# Shaping a nanobody against an ArnR1-like winged helix protein

The target is an ArnR1-like winged helix-turn-helix domain-containing protein, possibly just one domain of it. The site is a mostly helical stretch near the C-terminal end of the sequence, where aromatic side chains lie among polar and charged ones.

Target sequence: MKRKRSRTDIIHDMLRCILEKNNRIKPTHLMYKSNLSHSQMNLYLEELLKMGLIGKIAEKGKTLIMTTTKGTDFYRQYSQMREFEKTFGLE

Starting nanobody: QVQLQESGGGLVQAGGSLRLSCVASGRISSDSIMVWFRQAPGKERKFVAAIIFIFIKYAESVKGRFTISRDNAKNTVHLQMNSLKPEDTAVYYCHSPNFELKEQYWGKGTQVTVSS

Backbone model:
């Protein structure tokens, strides 16, 4: 059976969504792409900001979300860890 | 070209401890995935422990008894094995996969024998 999405899996999914949108995504679009409720989105967004994995940018009067260098590195490292788990049946 | 060389194996009584080392030669980064596997006679090779960047994983059978660690200055990975059991008897292999470059490296192994 596939495991359900952990907290870290959700963070990884959010980072993936941001990177797929050329490292610039609206908060509402990120919530939709990450399958999060408004309350979950607020909690995870605050956590990612605290961890230094994402930042906010202002563009033409809008707030957009981007990954930091630390966030991009975490995304790549977690992706490799998940690939290792799949390869050796450790999911 | 990367070469992995294990050391530290030997014969030990049940309940004892051993510390394995795996020295990497050639160009290997501190970000490399480093894994310990073991293979008992007539059995399949089994996962023991891994350092995957900032993540550490253990097989259930060794949790709490084995500790994997890395010394980047010496390009060395260690496996501290405590509370050894006869079931831990195997050849222990050091392994370094790179899934992005589709490369993998194996050491020649070091024998660990735990007598009852």
């Amino acid at each position: 059976m596939k495991r359900k999405r952990s907290r870290t899996d959700i963070i990884h999914d959010m980072l993936r969504c941001i990177l797929e949108k050329n490292n610039r995504i609206k908060p509402t679009h990120l919530m939709y792409k990450s399958n999060l409720s408004h309350s979950q989105m607020n909690l995870y967004l605050e956590e990612l900001l605290k961890m230094g994995l994402i930042g906010k940018i202002a563009e033409k009067g809008k707030t957009l979300i981007m990954t930091t260098t630390k966030g991009t590195d975490f995304y790549r490292q977690y992706s490799q860890m998940r690939e290792f788990e799949k390869t050796f049946g450790l999911e | 070209q990367v070469q992995l060389q294990e050391s530290g194996g030997g014969l030990v009584q049940a309940g004892g401890s051993l510390r394995l080392s795996c020295v990497a030669s050639g160009r290997i980064s501190s970000d490399s995935i480093m894994v310990w596997f073991r293979q008992a006679p007539g059995k399949e090779r089994k996962f023991v422990a891994a350092i995957i960047f900032i993540f550490i994983k253990y097989a259930e059978s060794v949790k709490g008894r084995f500790t994997i660690s890395r010394d980047n200055a010496k390009n060395t990975v260690h496996l501290q094995m405590n509370s050894l059991k006869p079931e831990d008897t195997a050849v222990y292999y050091c392994h370094s996969p790179n899934f992005e470059l589709k490369e993998q490296y194996w050491g020649k192994g070091t024998q660990v024998t735990v007598s009852s």

Residues are numbered sequentially along each chain, without an antibody numbering scheme. All structures and changes in binding described here are computed, and none is measured. Each round alters the current lead, which is initially the starting nanobody.

## Around target F84 and M81

What does V35->I/F99->V/E100->N do to the nanobody? Predicted binding is weaker. In the starting design, V35 in CDR1 and F99 in CDR3 both rest on target F84, F99 also meets target E83, and E100 hydrogen-bonds to target Q80. The variant cannot be placed reliably, so its contacts are unknown, though valine would offer much less surface than the phenylalanine ring.

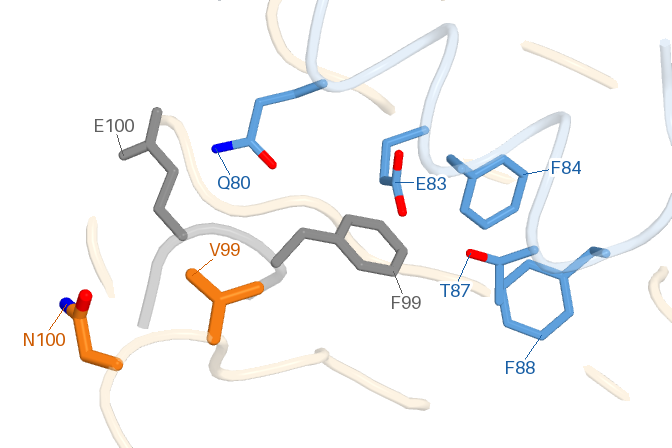
F99->V/E100->N overlaid on the earlier pose near target Q80, E83 and F84, with old side chains gray, new ones orange and target residues blue. Throughout, dashed lines are the polar contacts of just the one model drawn; the discussion ignores those that don't recur across predictions.

How does I54->S/K57->M/F99->E fare? It comes out far behind in the prediction, with no dependable pose. In CDR2, I54 covers target F74, while K57 lies on target M81 and forms a salt bridge with E85. Serine offers little nonpolar surface, methionine has no charge to pair, and glutamate at 99 could be repelled by target E83. Any of these might contribute.

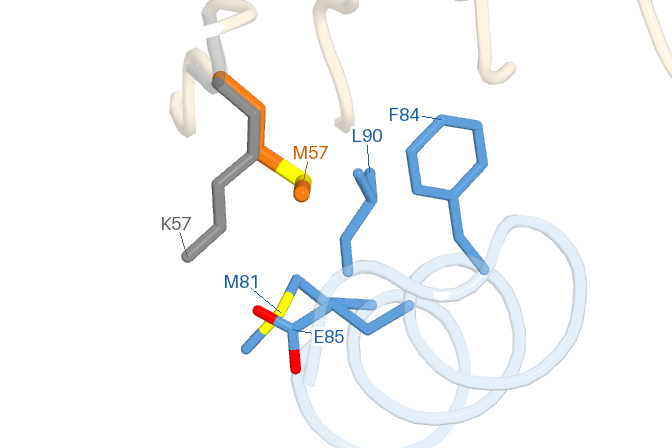
K57->M overlaid on the earlier pose, beside target M81, F84, E85 and L90.

What happens with V35->L/F99->L? The pair is predicted to weaken binding. Both positions stay hydrophobic, yet the model no longer settles on a pose. Since both original side chains touch target F84, this patch may need a particular shape as well as nonpolar character.

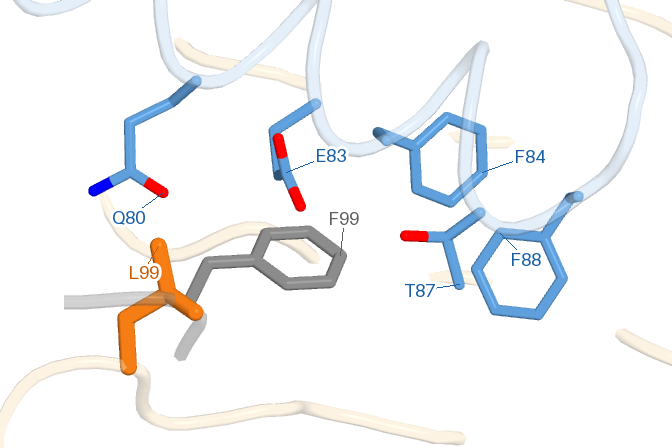
F99->L overlaid on the earlier pose, near target E83, F84 and T87.

Where does I52->F/F55->G/K57->S leave the design? It falls behind in the prediction, and its placement is uncertain. These CDR2 substitutions add bulk where I52 meets target M81 and F84, remove the ring that spans target F74, Q77, Y78 and M81, and give up the charge facing target E85. Their effects cannot be separated.

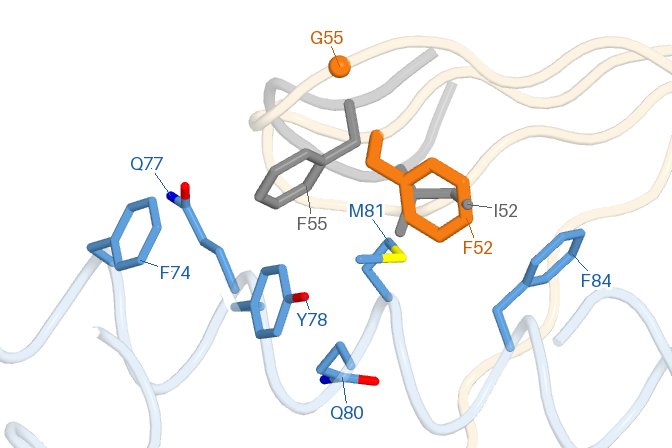
I52->F/F55->G overlaid on the earlier pose, with target F74, Y78, M81 and F84.

What comes of I33->Y/V35->P/I52->E? Predicted binding is much weaker, and no trustworthy pose emerges. I33 in CDR1 only grazes target Q80 and F84, while V35 and I52 sit against F84. Proline could disturb the nanobody's strand, and glutamate would bring a charge to the nonpolar surface of target M81 and F84.

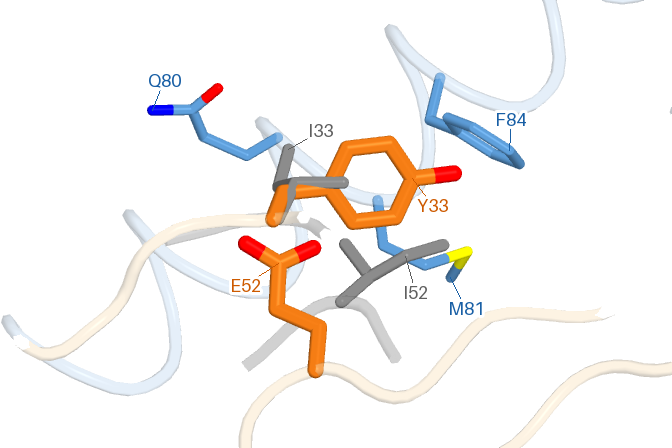
I52->E/I33->Y overlaid on the earlier pose, facing target Q80, M81 and F84.

## Around target Q77 and Q80

What is the effect of I52->V/E100->G? It is predicted to strengthen binding, and the variant becomes the current lead. V52 keeps target M81 but exchanges F84 for Q77. G100 gives up the hydrogen bond to target Q80, which now bonds to the backbone of nanobody D31 and I33. I33 also gains target M81, while F53 loses Q80 and F55 loses M81. The smaller side chains may let CDR1 settle closer, but neither is tested alone.

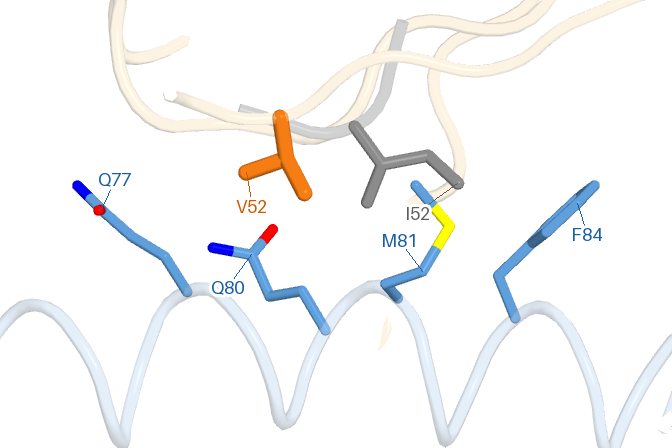
I52->V beside target Q77, Q80, M81 and F84.

How does the current lead respond to D31->G/F53->I/F55->L? Predicted binding becomes far weaker, leaving no reliable pose. D31 bonds to target Q80 through its backbone, which glycine could loosen. F53 rests on target Q77, and F55 on F74, Q77 and Y78. Aliphatic side chains may cover these less well, particularly the aromatic target residues beside F55.

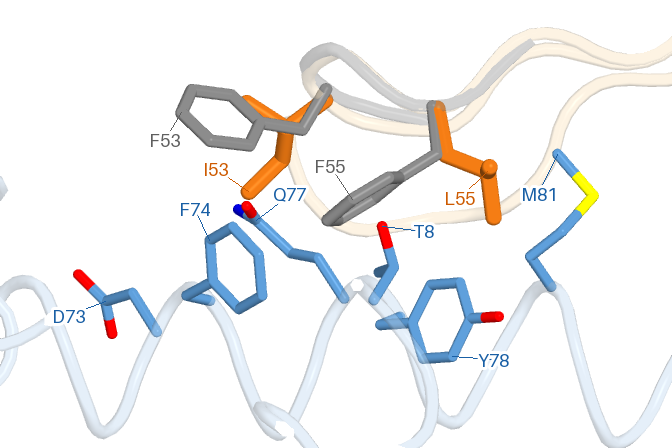
F55->L/F53->I overlaid on the earlier pose, near target F74, Q77 and Y78.

What follows from I56->L/F99->Y? The variant comes out far behind in the prediction, and the pose shifts. L56 loses isoleucine's light touch on target M81, and Y99 makes no lasting contact where phenylalanine met target E83 and F84. The CDR1 backbone bonds to target Q80 disappear, I33 moves from F84 to Q77, and framework R45 meets target F88. The added hydroxyl may fit poorly, although L56 could share the responsibility.

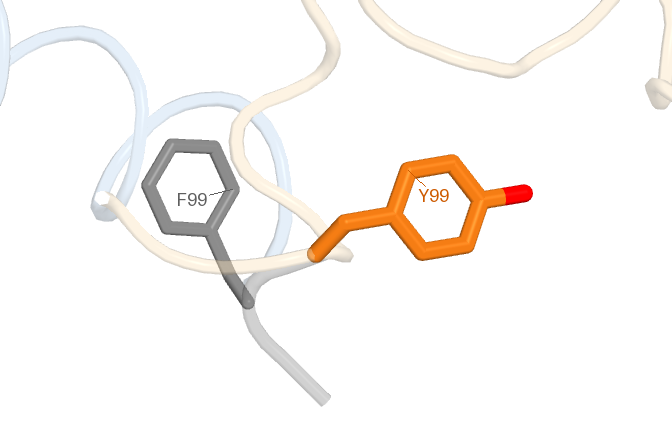
F99->Y with the old binder overlaid on the new pose, where no target residue is close enough to draw.

What about D31->S/V35->L? This pair is predicted to weaken binding sharply, and the complex cannot be modelled with confidence. Serine could in principle keep the backbone bond from position 31 to target Q80, so that contact does not explain the result. Leucine may crowd target F84 where valine fits.

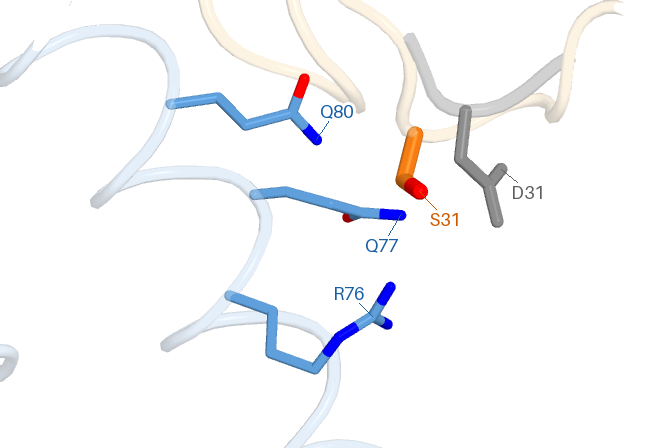
D31->S overlaid on the earlier pose, next to target R76, Q77 and Q80.

How does D31->Q/I33->N/F99->Y turn out? Predicted binding is much weaker, with the pose unresolved. In the current lead, D31 and I33 hold target Q80 through their backbones, and I33 lies on M81 and F84. Polar asparagine probably suits that nonpolar patch poorly, and tyrosine again adds a hydroxyl to the ring that meets target E83 and F84.

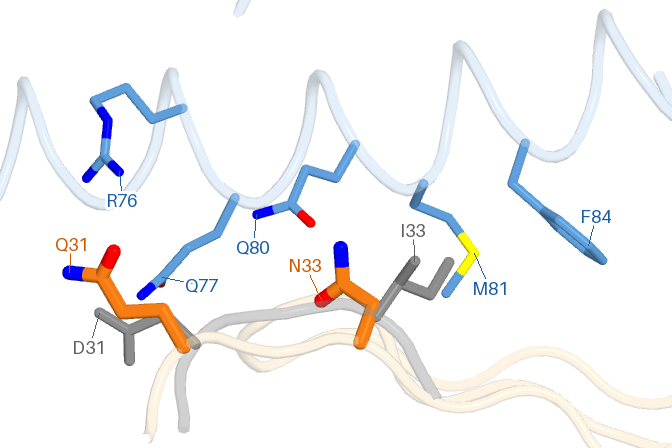
I33->N/D31->Q overlaid on the earlier pose, near target R76, Q80, M81 and F84.

What does D31->W/F99->T bring? It lands far behind in the prediction and yields no convincing pose. Tryptophan puts a bulky ring where the CDR1 backbone approaches target Q80, while threonine is probably too short to replace F99 against target E83 and F84.

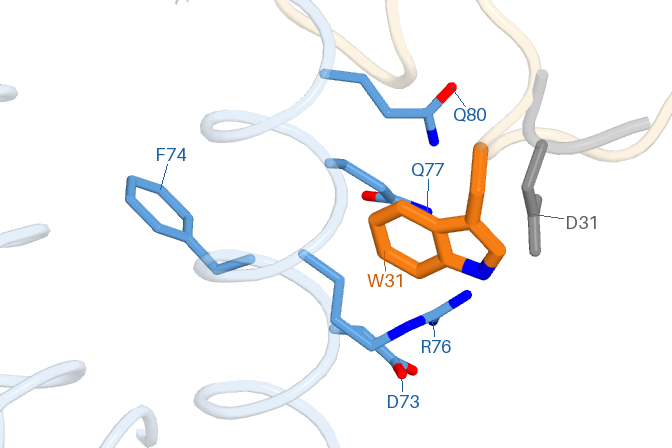
D31->W overlaid on the earlier pose, among target D73, R76, Q77 and Q80.

## From target D73 along the helix

What changes with S30->K/F53->Q? Predicted binding is stronger, making this the current lead. S30 in CDR1 has no regular partner, whereas K30 forms a salt bridge with target D73. Q53 rests on target Q77 as phenylalanine does. Nanobody D31 now pairs with target R76, though it also nears the like-charged D73. The CDR1 backbone bonds to target Q80 and the contact of framework F37 with target F84 are lost, so the new charge pairs plausibly outweigh them.

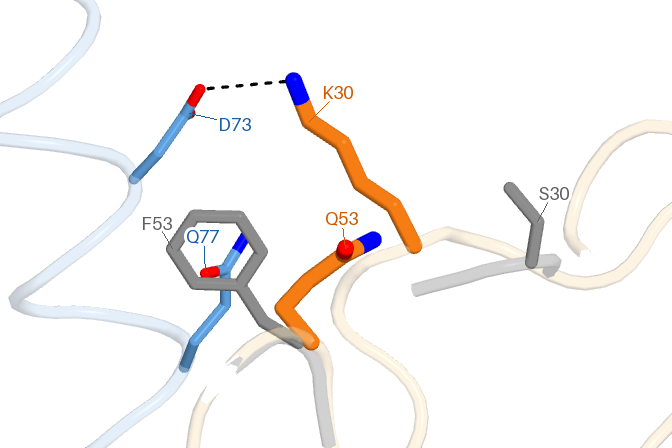
F53->Q/S30->K with target D73 and Q77.

How does Q53->G/I56->E/P97->V compare? It comes out ahead in the prediction and takes over as the current lead. G53 only brushes target Q77, E56 stays marginal at M81, and V97 in CDR3 touches F84 more lightly than proline. The gains appear elsewhere: F37 regains target F84, and F99 adds packing and a backbone hydrogen bond to Q80, although I33 loses M81. Replacing proline may let CDR3 settle differently, but no variant isolates that effect.

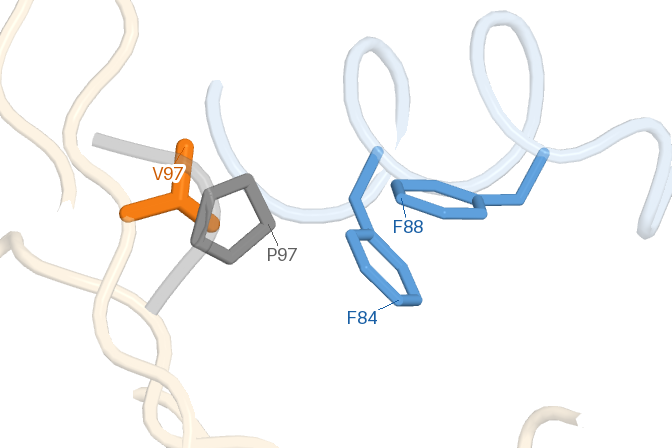
P97->V near target F84 and F88.

What results from K30->F/I54->Y/F99->Q? The combination is predicted to weaken binding greatly. F30 loses the salt bridge to target D73 and merely skims Q77. Y54 leaves target F74 for faint contact with K70 and Q77. Q99 keeps the backbone bond to target Q80 and the contact with E83, but stops packing against Q80, F84 and T87. The losses thus run along the whole site.

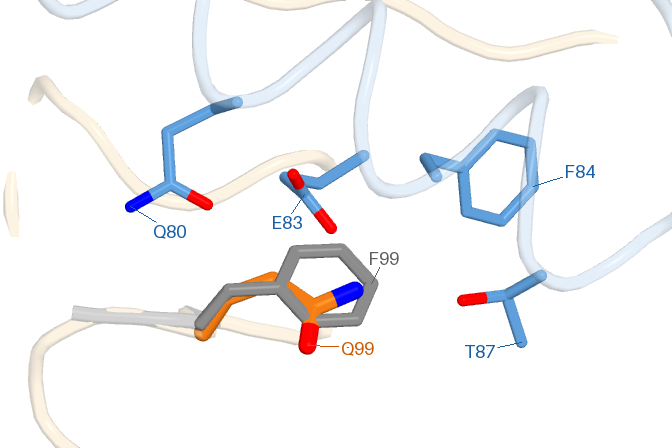
F99->Q beside target Q80, E83, F84 and T87.

Where does F55->I/G100->E stand? Predicted binding is weaker. I55 keeps target F74, Q77 and Y78 and adds M81, while E100, like glycine, makes only glancing contact. Nanobody I33 gains target M81 and A50 loses F84. These contacts do not clearly explain the decline, though a flat ring at 55 or flexibility at 100 may matter.

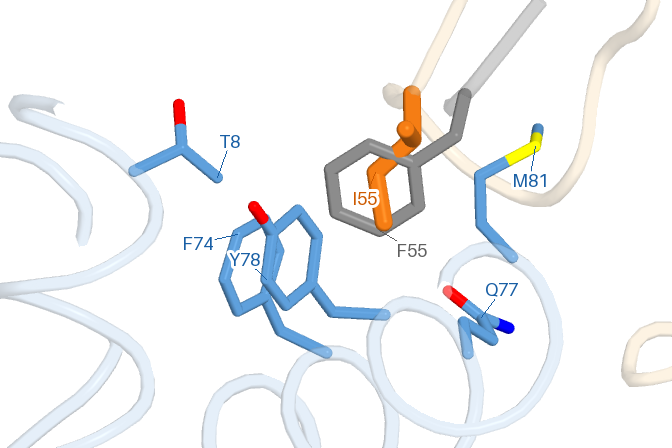
F55->I against target F74, Q77, Y78 and M81.

And what of K57->R/F99->M? Predicted binding is essentially unchanged, so the current lead stays. R57 keeps target M81 and the E85 salt bridge but loses lysine's packing and backbone bond with target L90. M99 reproduces phenylalanine's contacts with target Q80, E83, F84 and T87, suggesting that a long, flexible, nonpolar chain can stand in for the ring. Nanobody F37 and A50 lose target F84, while V97 gains it and I33 gains M81.

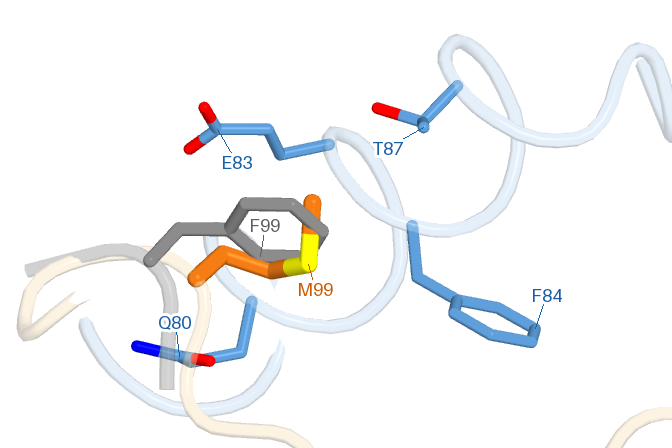
F99->M against target Q80, E83, F84 and T87.

## The whole interface

The best design overall carries S30->K/I52->V/F53->G/I56->E/P97->V/E100->G. Its predicted binding is far stronger than that of the starting nanobody, and its interface is modelled with confidence.

Final nanobody: QVQLQESGGGLVQAGGSLRLSCVASGRISKDSIMVWFRQAPGKERKFVAAIVGIFEKYAESVKGRFTISRDNAKNTVHLQMNSLKPEDTAVYYCHSVNFGLKEQYWGKGTQVTVSS

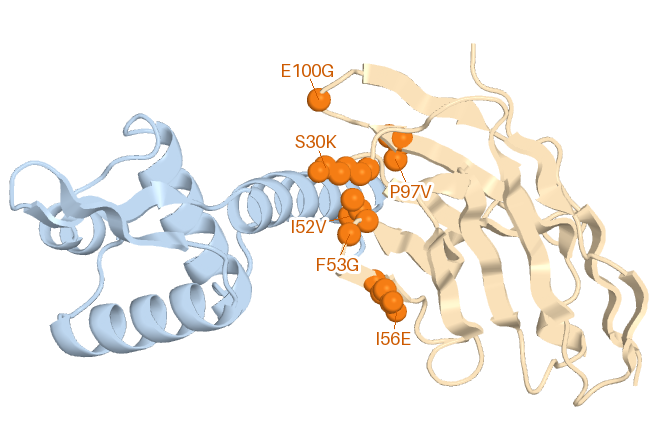
The final complex, with the target pale blue, the binder pale orange and side chains that differ from the start as orange spheres.

Because every round combines substitutions, preferences at single positions are inferences. The predictions favor a nonpolar cradle for target F84, built from nanobody I33, V35, F37, F47, A50 and F99, with F37 also reaching target F88 and F47 reaching L90. Position 99 suits phenylalanine or possibly methionine. Further along, they favor compact V52 against target Q77 and M81, I54 on F74, and aromatic F55 across F74, Q77 and Y78.

Around this core, the predictions favor complementary charges: K30 for target D73, D31 for R76, and lysine or arginine at 57 for E85. Target Q80 takes hydrogen bonds from nanobody N98 and the backbone of F99. Positions 53 and 100 can do without side chains.

The predictions argue against replacing V35 or D31, putting a bulky or charged residue at 52, removing the ring at 55 or the charge at 57, and using a shorter, polar or hydroxyl-bearing side chain at 99.